Biochemist: The target is a bacterial DUF433 domain-containing protein: MSAVETYVRNDEHGVMRVGSTRVMLDSVVAAFQRGDSPESILQQYPSLSLEAVYGAITYYLAHRDEVDDYLRRQEQVWDEERARNADKPDPVTERLRLLKQARDRAG

The starting minibinder is: PTIFERVLAVLERAEALVPAGDPELDYSVDRLYAAIDEYQRTGSDASLDIFGQRLREAAYFVRDIEQ

Predicted starting complex, target first:
């Protein structure tokens, strides 16, 4: 097994994570696909090292079919939720604002 | 449940765990709020995709800590 295999692990629920961190592989790959540099990705996920960022990207490029299939499965649930919510005014927005205000006061 | 009801559930659980001082959770919560704000301002497909990613990130951190 090459050294690149050590940058991605499956957790107990089947989620692909980067190194020893709780950062999802999904997060790094999506940022990479948006065109973010490895340094920009590190700023977004500061628990990673730059080596781990490059390692996760390399893992993805080396295992493209496996990772694309995995990401597609994760995205299907979100796509269904997005379609279900696409045209609704969201009464929950006010509750989100109130929760955020309570957090800001407590902090 | 709607996507926003899921978000509230995750945020309420995460906020209850913030006093434990887990820095990865704290950061994921801040990023989730930022992604929600951005999606609410733009309504774009890209901002919605990022929002979904931040929600999954926060949900997994919450689950990990609650165990």
């Amino acid at each position: 097994m090459s050294a690149v295999e050590t940058y991605v692990r499956n957790d107990e629920h089947g989620v692909m994570r980067v190194g020893s961190t709780r950062v999802m592989l999904d997060s790094v790959v999506a940022a990479f696909q948006r065109g973010d540099s490895p340094e920009s990705i590190l700023q977004q996920y500061p628990s990673l090292s730059l080596e781990a960022v490059y390692g996760a990207i390399t893992y993805y490029l080396a295992h493209r079919d496996e990772v694309d299939d995995y990401l597609r499965r994760q995205e299907q649930v979100w796509d269904e939720e997005r379609a279900r919510n696409a045209d609704k005014p969201d009464p929950v927005t006010e509750r989100l604002r109130l929760l955020k205000q309570a957090r800001d006061r407590a902090g | 449940p709607t996507i926003f009801e899921r978000v509230l559930a995750v945020l309420e659980r995460a906020e209850a765990l913030v006093p434990a001082g887990d820095p990865e959770l704290d950061y994921s919560v801040d990023r989730l709020y930022a992604a929600i704000d951005e999606y609410q301002r733009t309504g774009s497909d890209a901002s919605l995709d990022i929002f979904g990613q931040r929600l999954r990130e926060a949900a997994y951190f919450v689950r990990d800590i609650e165990q």

Structural biologist: Every structure and binding outcome here is a computed prediction, not a measurement.

Biochemist: What's the predicted effect of the binder mutation p.Phe51Ser on binding?

Structural biologist: Negative. A large aromatic side chain in helix 3 becomes small and polar. Neither version docks convincingly, so contacts can't explain the drop. The starting design remains the reference, our best so far.

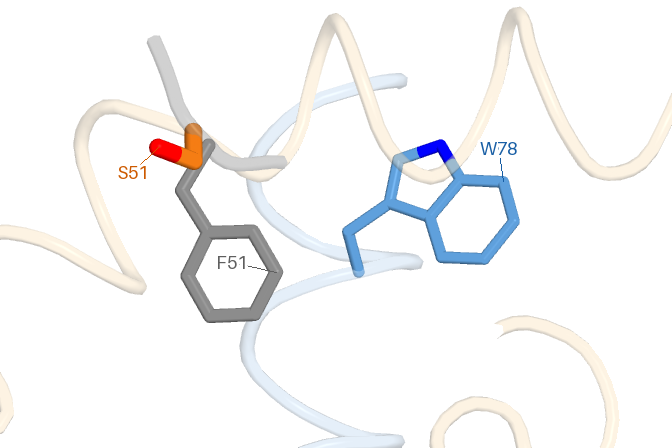
The binder's p.Phe51Ser site, with the old side chain in gray, the new one in orange and target Trp78 in blue. Throughout, dashed lines are the polar contacts of just the one model drawn; the text goes by what most predictions agree on, which may be fewer bonds.

Biochemist: Hypothetically, would p.Asp49His make binding worse or better?

Structural biologist: Better, by prediction, and this mutant becomes the reference. The binder now takes a defined position, with His49 in helix 3 grazing target Glu75 and Trp78. Removing a negative charge near Glu75 may relieve repulsion.

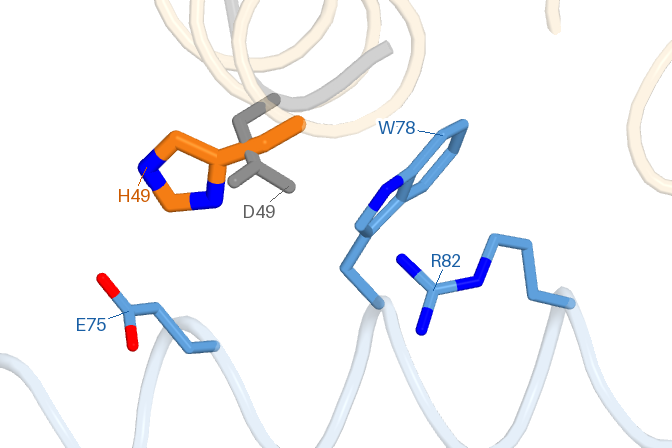
The p.Asp49His site with target Glu75, Trp78 and Arg82.

Biochemist: Tell me whether p.Glu57Gly affects binding.

Structural biologist: It seems to: predicted binding weakens sharply. Glu57 in helix 3 rests against target Met24 and Tyr45 and hydrogen-bonds to Ser27 and Tyr45. With glycine, the binder has no reliable placement. Losing those contacts is the likely cause, and glycine may also loosen the helix. Glu57 stays.

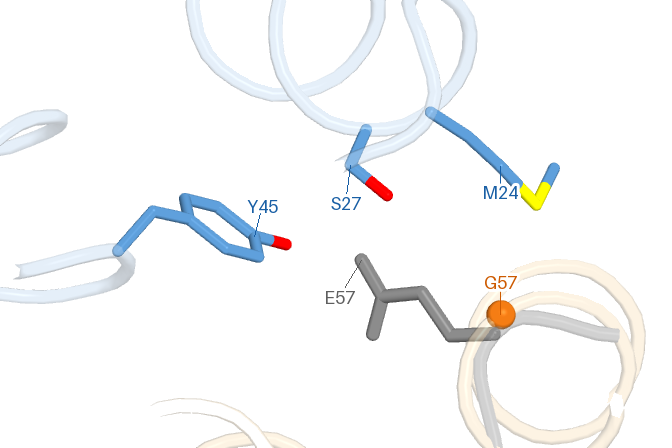
The p.Glu57Gly site with target Met24, Ser27 and Tyr45.

Biochemist: Does p.Tyr27Leu with p.Asp37Glu undermine what the reference already does well?

Structural biologist: No, the pair is predicted to build on it, and both carry forward. In helix 2, Leu27 sits against target Pro46 as tyrosine did, while Glu37 just reaches target Lys100, where aspartate had no lasting partner. Binder Leu8 loses target Leu99, and binder Gln40 loses its hydrogen bond to target Asp90. These contacts don't clearly explain the gain, and neither mutation can be credited alone.

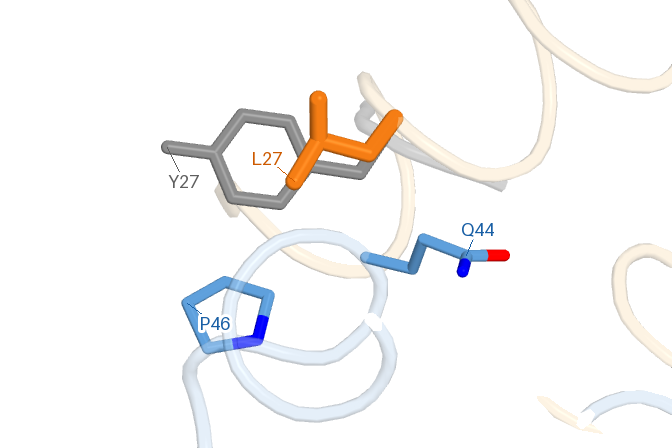
The p.Tyr27Leu site with target Gln44 and Pro46.

Biochemist: Does the p.Arg31Phe mutant retain, exceed or fall short of the reference's predicted binding?

Structural biologist: It falls short. Arg31 in helix 2 hydrogen-bonds to the backbone of target Gln44 and leans on Tyr45. Phenylalanine only lies against Gln44 and cannot donate that bond, which may explain the loss. Binder Glu24, Glu57 and Gln67 also lose contacts with target Arg22, Met24 and His13, respectively.

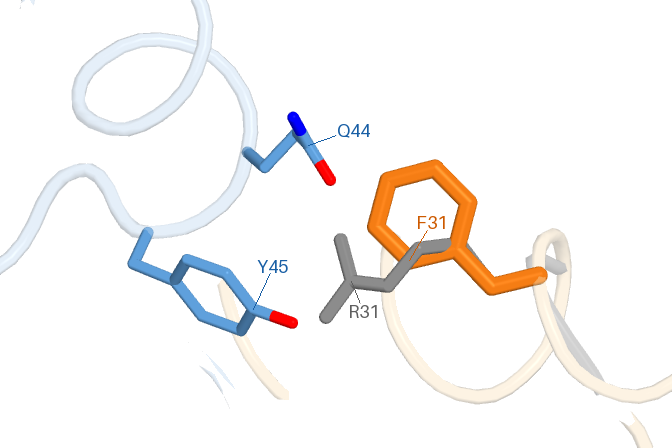
The p.Arg31Phe site with target Gln44 and Tyr45.

Biochemist: Sort p.Asp30Tyr with p.Arg56Met into a bin: stronger binder, weaker binder or no change.

Structural biologist: A much weaker binder, as modelled. Asp30 in helix 2 forms a salt bridge with target Arg103. Arg56 in helix 3 forms one with target Asp26 and contacts Met24 and Gln74. The uncharged replacements can't make those bridges, and no convincing complex emerges. Either mutation, or both, could be responsible.

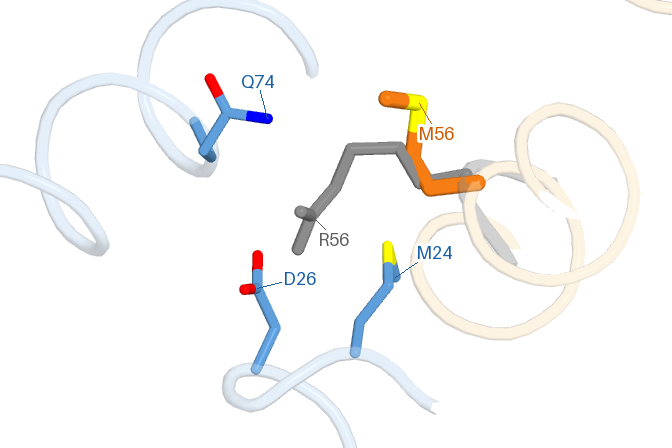
The p.Arg56Met site with target Met24, Asp26 and Gln74.

Biochemist: What's the expected effect of p.Gln53Val?

Structural biologist: Positive, so it joins the reference. Gln53 in helix 3 brushes target Met24, Ala30 and Arg34, while valine brushes Met24 and Ser27. Binder Glu57 gains packing against target Ser27, so the compact, nonpolar side chain may help its neighbor settle.

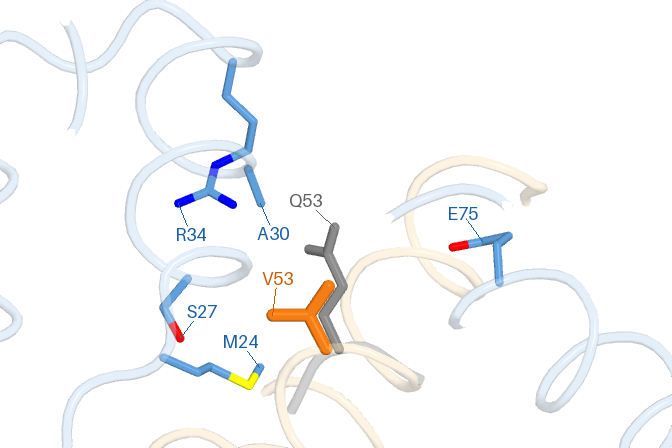
The p.Gln53Val site with target Met24, Ser27, Ala30 and Arg34.

Biochemist: Would p.Thr2Ser make binding worse or better?

Structural biologist: Neither, in the predictions. Thr2, in the binder's opening loop, rests on target Asn85 and Lys88, whereas serine only skims Asn85. Binder Ile36 picks up target Leu96, perhaps compensating. The reference keeps threonine.

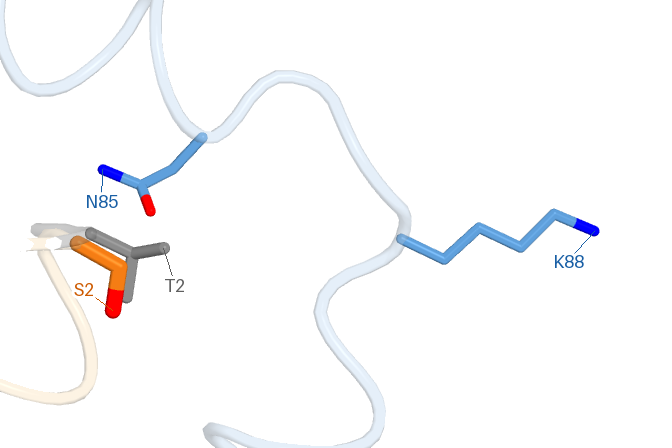
The p.Thr2Ser site with target Asn85 and Lys88.

Biochemist: Does p.Glu57Val affect how the binder binds?

Structural biologist: It seems to: computed binding is far weaker. Glu57 fits against target Met24, Ser27 and Tyr45, hydrogen-bonding to the serine and tyrosine. Valine leaves the docking uncertain, as glycine did, suggesting that a short hydrophobic group can't replace glutamate's reach and polar tip.

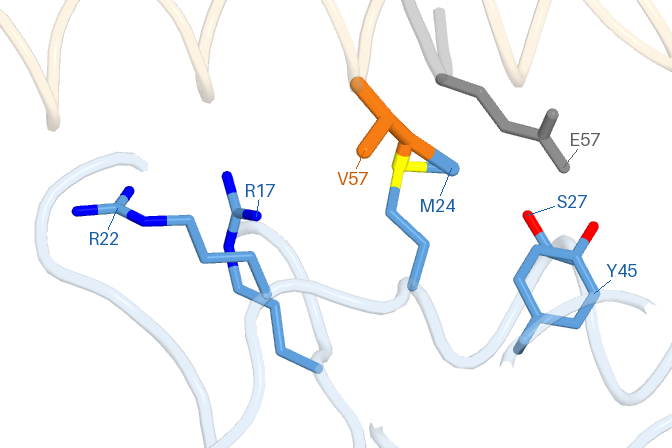
The p.Glu57Val site with target Met24, Ser27 and Tyr45.

Biochemist: Does p.Val18Arg with p.Phe61Leu undermine the reference?

Structural biologist: No, it improves predicted binding, and both are kept. In helix 1, Val18 hardly reaches target Arg103, while arginine lies against it despite their like charges. In helix 3, Leu61 preserves phenylalanine's contact with target Arg22. Binder Arg31 gains packing on target Gln44, but binder Glu15 loses its salt bridge and packing with Arg103, and binder Leu27 leaves target Pro46. That mixed exchange offers no clear explanation and singles out neither mutation.

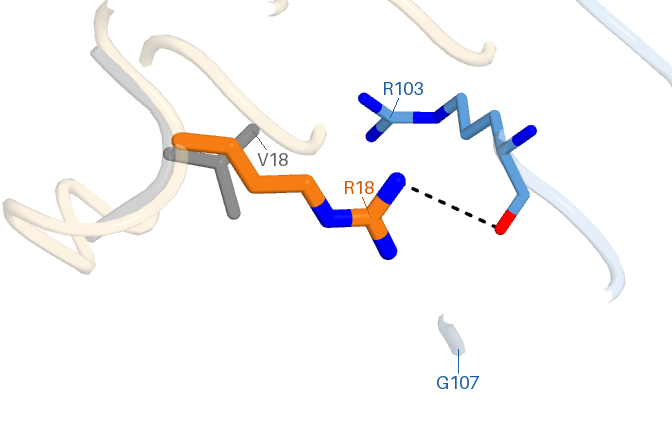
The p.Val18Arg site with target Arg103 and Gly107.

Biochemist: Does p.His49Arg retain, exceed or fall short of the reference's binding?

Structural biologist: It's predicted to retain it, and His49 stays. Histidine by now hydrogen-bonds to target Glu75. Arginine only grazes that residue, and binder Glu57 loses its packing on target Ser27. Since both serve, avoiding aspartate's negative charge may matter more than this hydrogen bond.

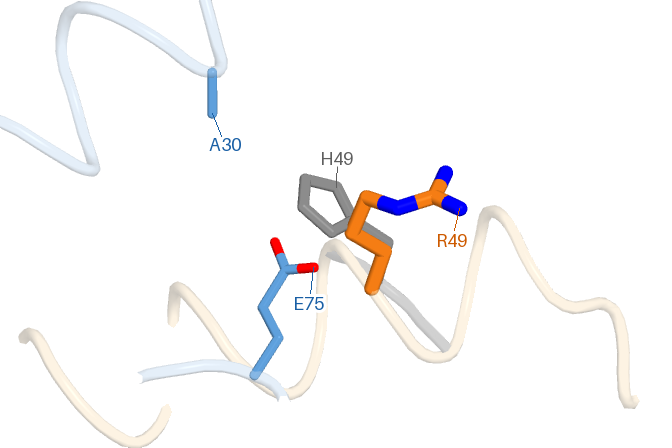
The p.His49Arg site with target Ala30 and Glu75.

Biochemist: Which bin takes p.Leu8Val with p.Glu57Tyr: stronger, weaker or no change?

Structural biologist: Weaker, as computed. In helix 1, Val8 keeps leucine's contacts with target Arg95 and Leu96 but misses Leu99. Tyr57 lies against target Val23, Met24 and Tyr45 without glutamate's hydrogen bonds, and binder Arg54 loses its own bond to Tyr45. Binder Glu15 and Leu27 regain target Arg103 and Pro46, while binder Arg31 nears the like-charged target Arg34. Lost hydrogen bonding would fit the other position 57 mutants, though Val8 may contribute.

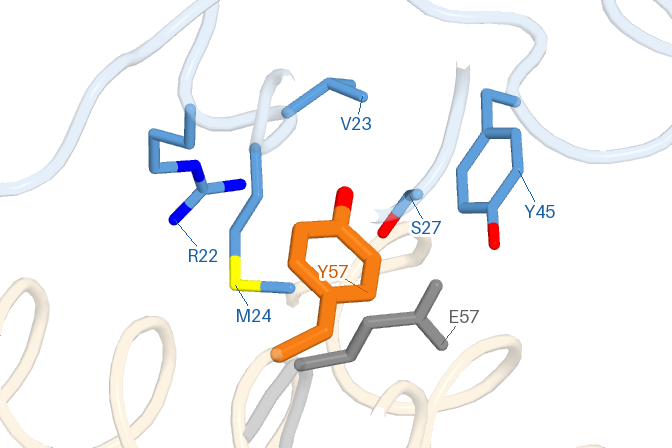
The p.Glu57Tyr site with target Val23, Met24, Ser27 and Tyr45.

Biochemist: What's the modelled effect of p.Arg54Ala?

Structural biologist: Negative. Arg54 in helix 3 hydrogen-bonds to target Tyr45, while alanine makes no persistent contact. That bond may outweigh arginine's closeness to the positive target Arg34. Contacts also shift along helix 2, and binder Asp64 and Gln67 lose contacts with target Arg22 and His13, so the cost may be spread out.

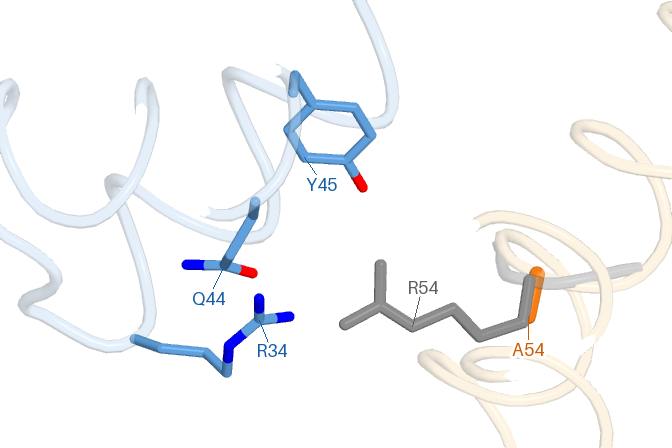
The p.Arg54Ala site with target Arg34, Gln44 and Tyr45.

Biochemist: Hypothetically, is binding worse or better with p.Ile3Met?

Structural biologist: Neither, by prediction, so Ile3 remains. This helix 1 residue nestles against target Trp78 and Glu81. Methionine does likewise and extends to Arg82, so either hydrophobic side chain seems adequate.

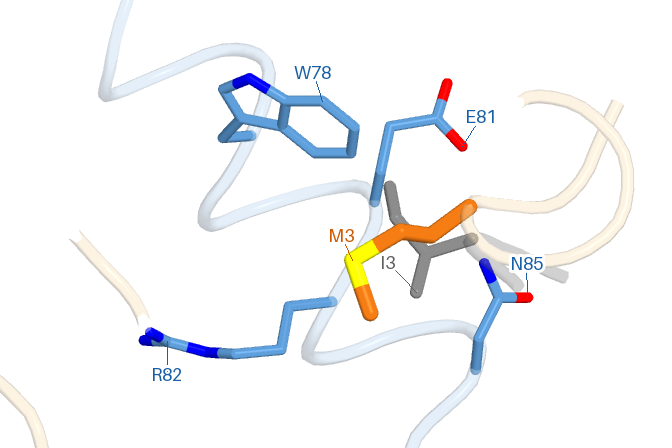
The p.Ile3Met site with target Trp78, Glu81, Arg82 and Asn85.

Biochemist: Tell me whether p.Arg6Glu with p.Gly52Tyr affects binding.

Structural biologist: It doesn't appear to in the predictions, and neither is kept. In helix 1, Glu6 meets target Trp78, where arginine had no stable partner. In helix 3, Gly52 skims Trp78, while tyrosine covers target Glu75, Trp78 and Asp79 and hydrogen-bonds to Asp79. Binder Phe4 also gains target Asp90. Why the added contacts bring no benefit is unclear.

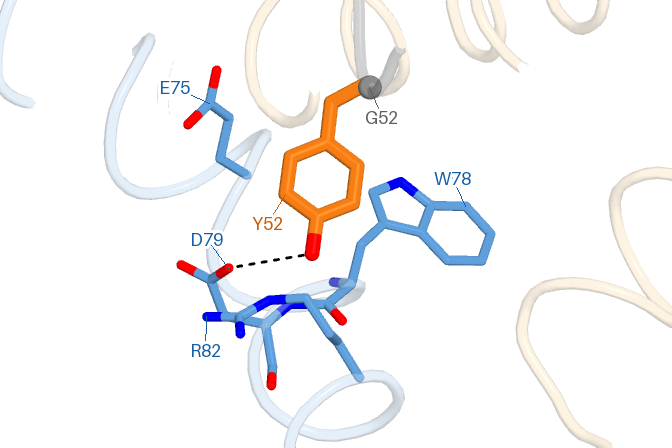
The p.Gly52Tyr site with target Glu75, Trp78, Asp79 and Arg82.

Biochemist: Does p.Glu12Asp undermine what the reference does well?

Structural biologist: No, its predicted binding keeps pace. Glu12 in helix 1 forms a salt bridge with target Arg95 and touches Leu99. The shorter aspartate holds neither, so those contacts look dispensable. The reference is unchanged.

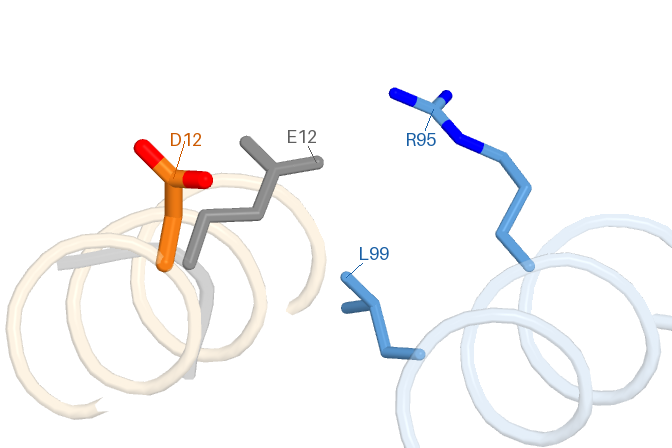
The p.Glu12Asp site with target Arg95 and Leu99.

Biochemist: Does p.Val7Ala retain, exceed or fall short of the reference's predicted binding?

Structural biologist: It exceeds it and is adopted. Both side chains, in helix 1, only brush target Leu96. Binder Arg6 gains target Trp78, while binder Leu8 and Glu12 lose target Leu99. Alanine favors helices more than valine does, which might help, but the contacts alone don't settle it.

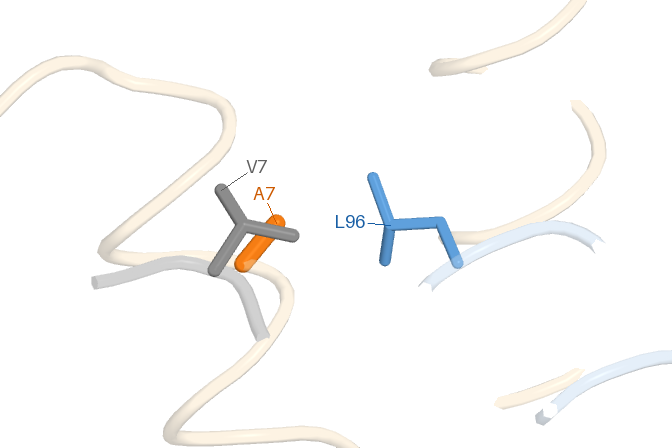
The p.Val7Ala site with target Leu96.

Biochemist: Which design ranks best overall?

Structural biologist: That mutant, with predicted binding far better than the start's. It carries p.Val7Ala, p.Val18Arg, p.Tyr27Leu, p.Asp37Glu, p.Asp49His, p.Gln53Val and p.Phe61Leu: PTIFERALAVLERAEALRPAGDPELDLSVDRLYAAIEEYQRTGSDASLHIFGVRLREAAYLVRDIEQ

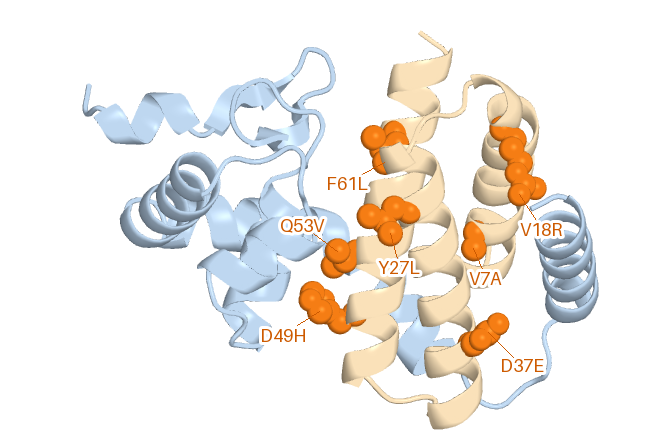
The final complex, with the target in pale blue, the binder in pale orange and side chains that differ from the start as orange spheres.

Biochemist: So what does this target want from a binder?

Structural biologist: The predictions favor hydrogen-bonding side chains around target Ser27, Gln44 and Tyr45: binder Glu57 above all, supported by Arg31 and Arg54. They also favor keeping binder Asp30 and Arg56 opposite target Arg103 and Asp26, though these are only changed together.

In the final model, binder Ile3, Leu48 and Leu55 provide hydrophobic packing on target Trp78, as binder Phe4, Leu8 and Ile36 do on target Leu96. The binder's acidic Asp22 and Glu24 pair with target Arg22, and its Asp64 with target Arg17. Most of those positions are untested.

Elsewhere on the binder, the predictions prefer alanine at 7, valine at 53, and histidine or arginine over aspartate at 49. They disfavor serine in place of Phe51 and stripping the hydrogen bonds from positions 31, 54 or 57. Extra contacts alone don't ensure better predicted binding.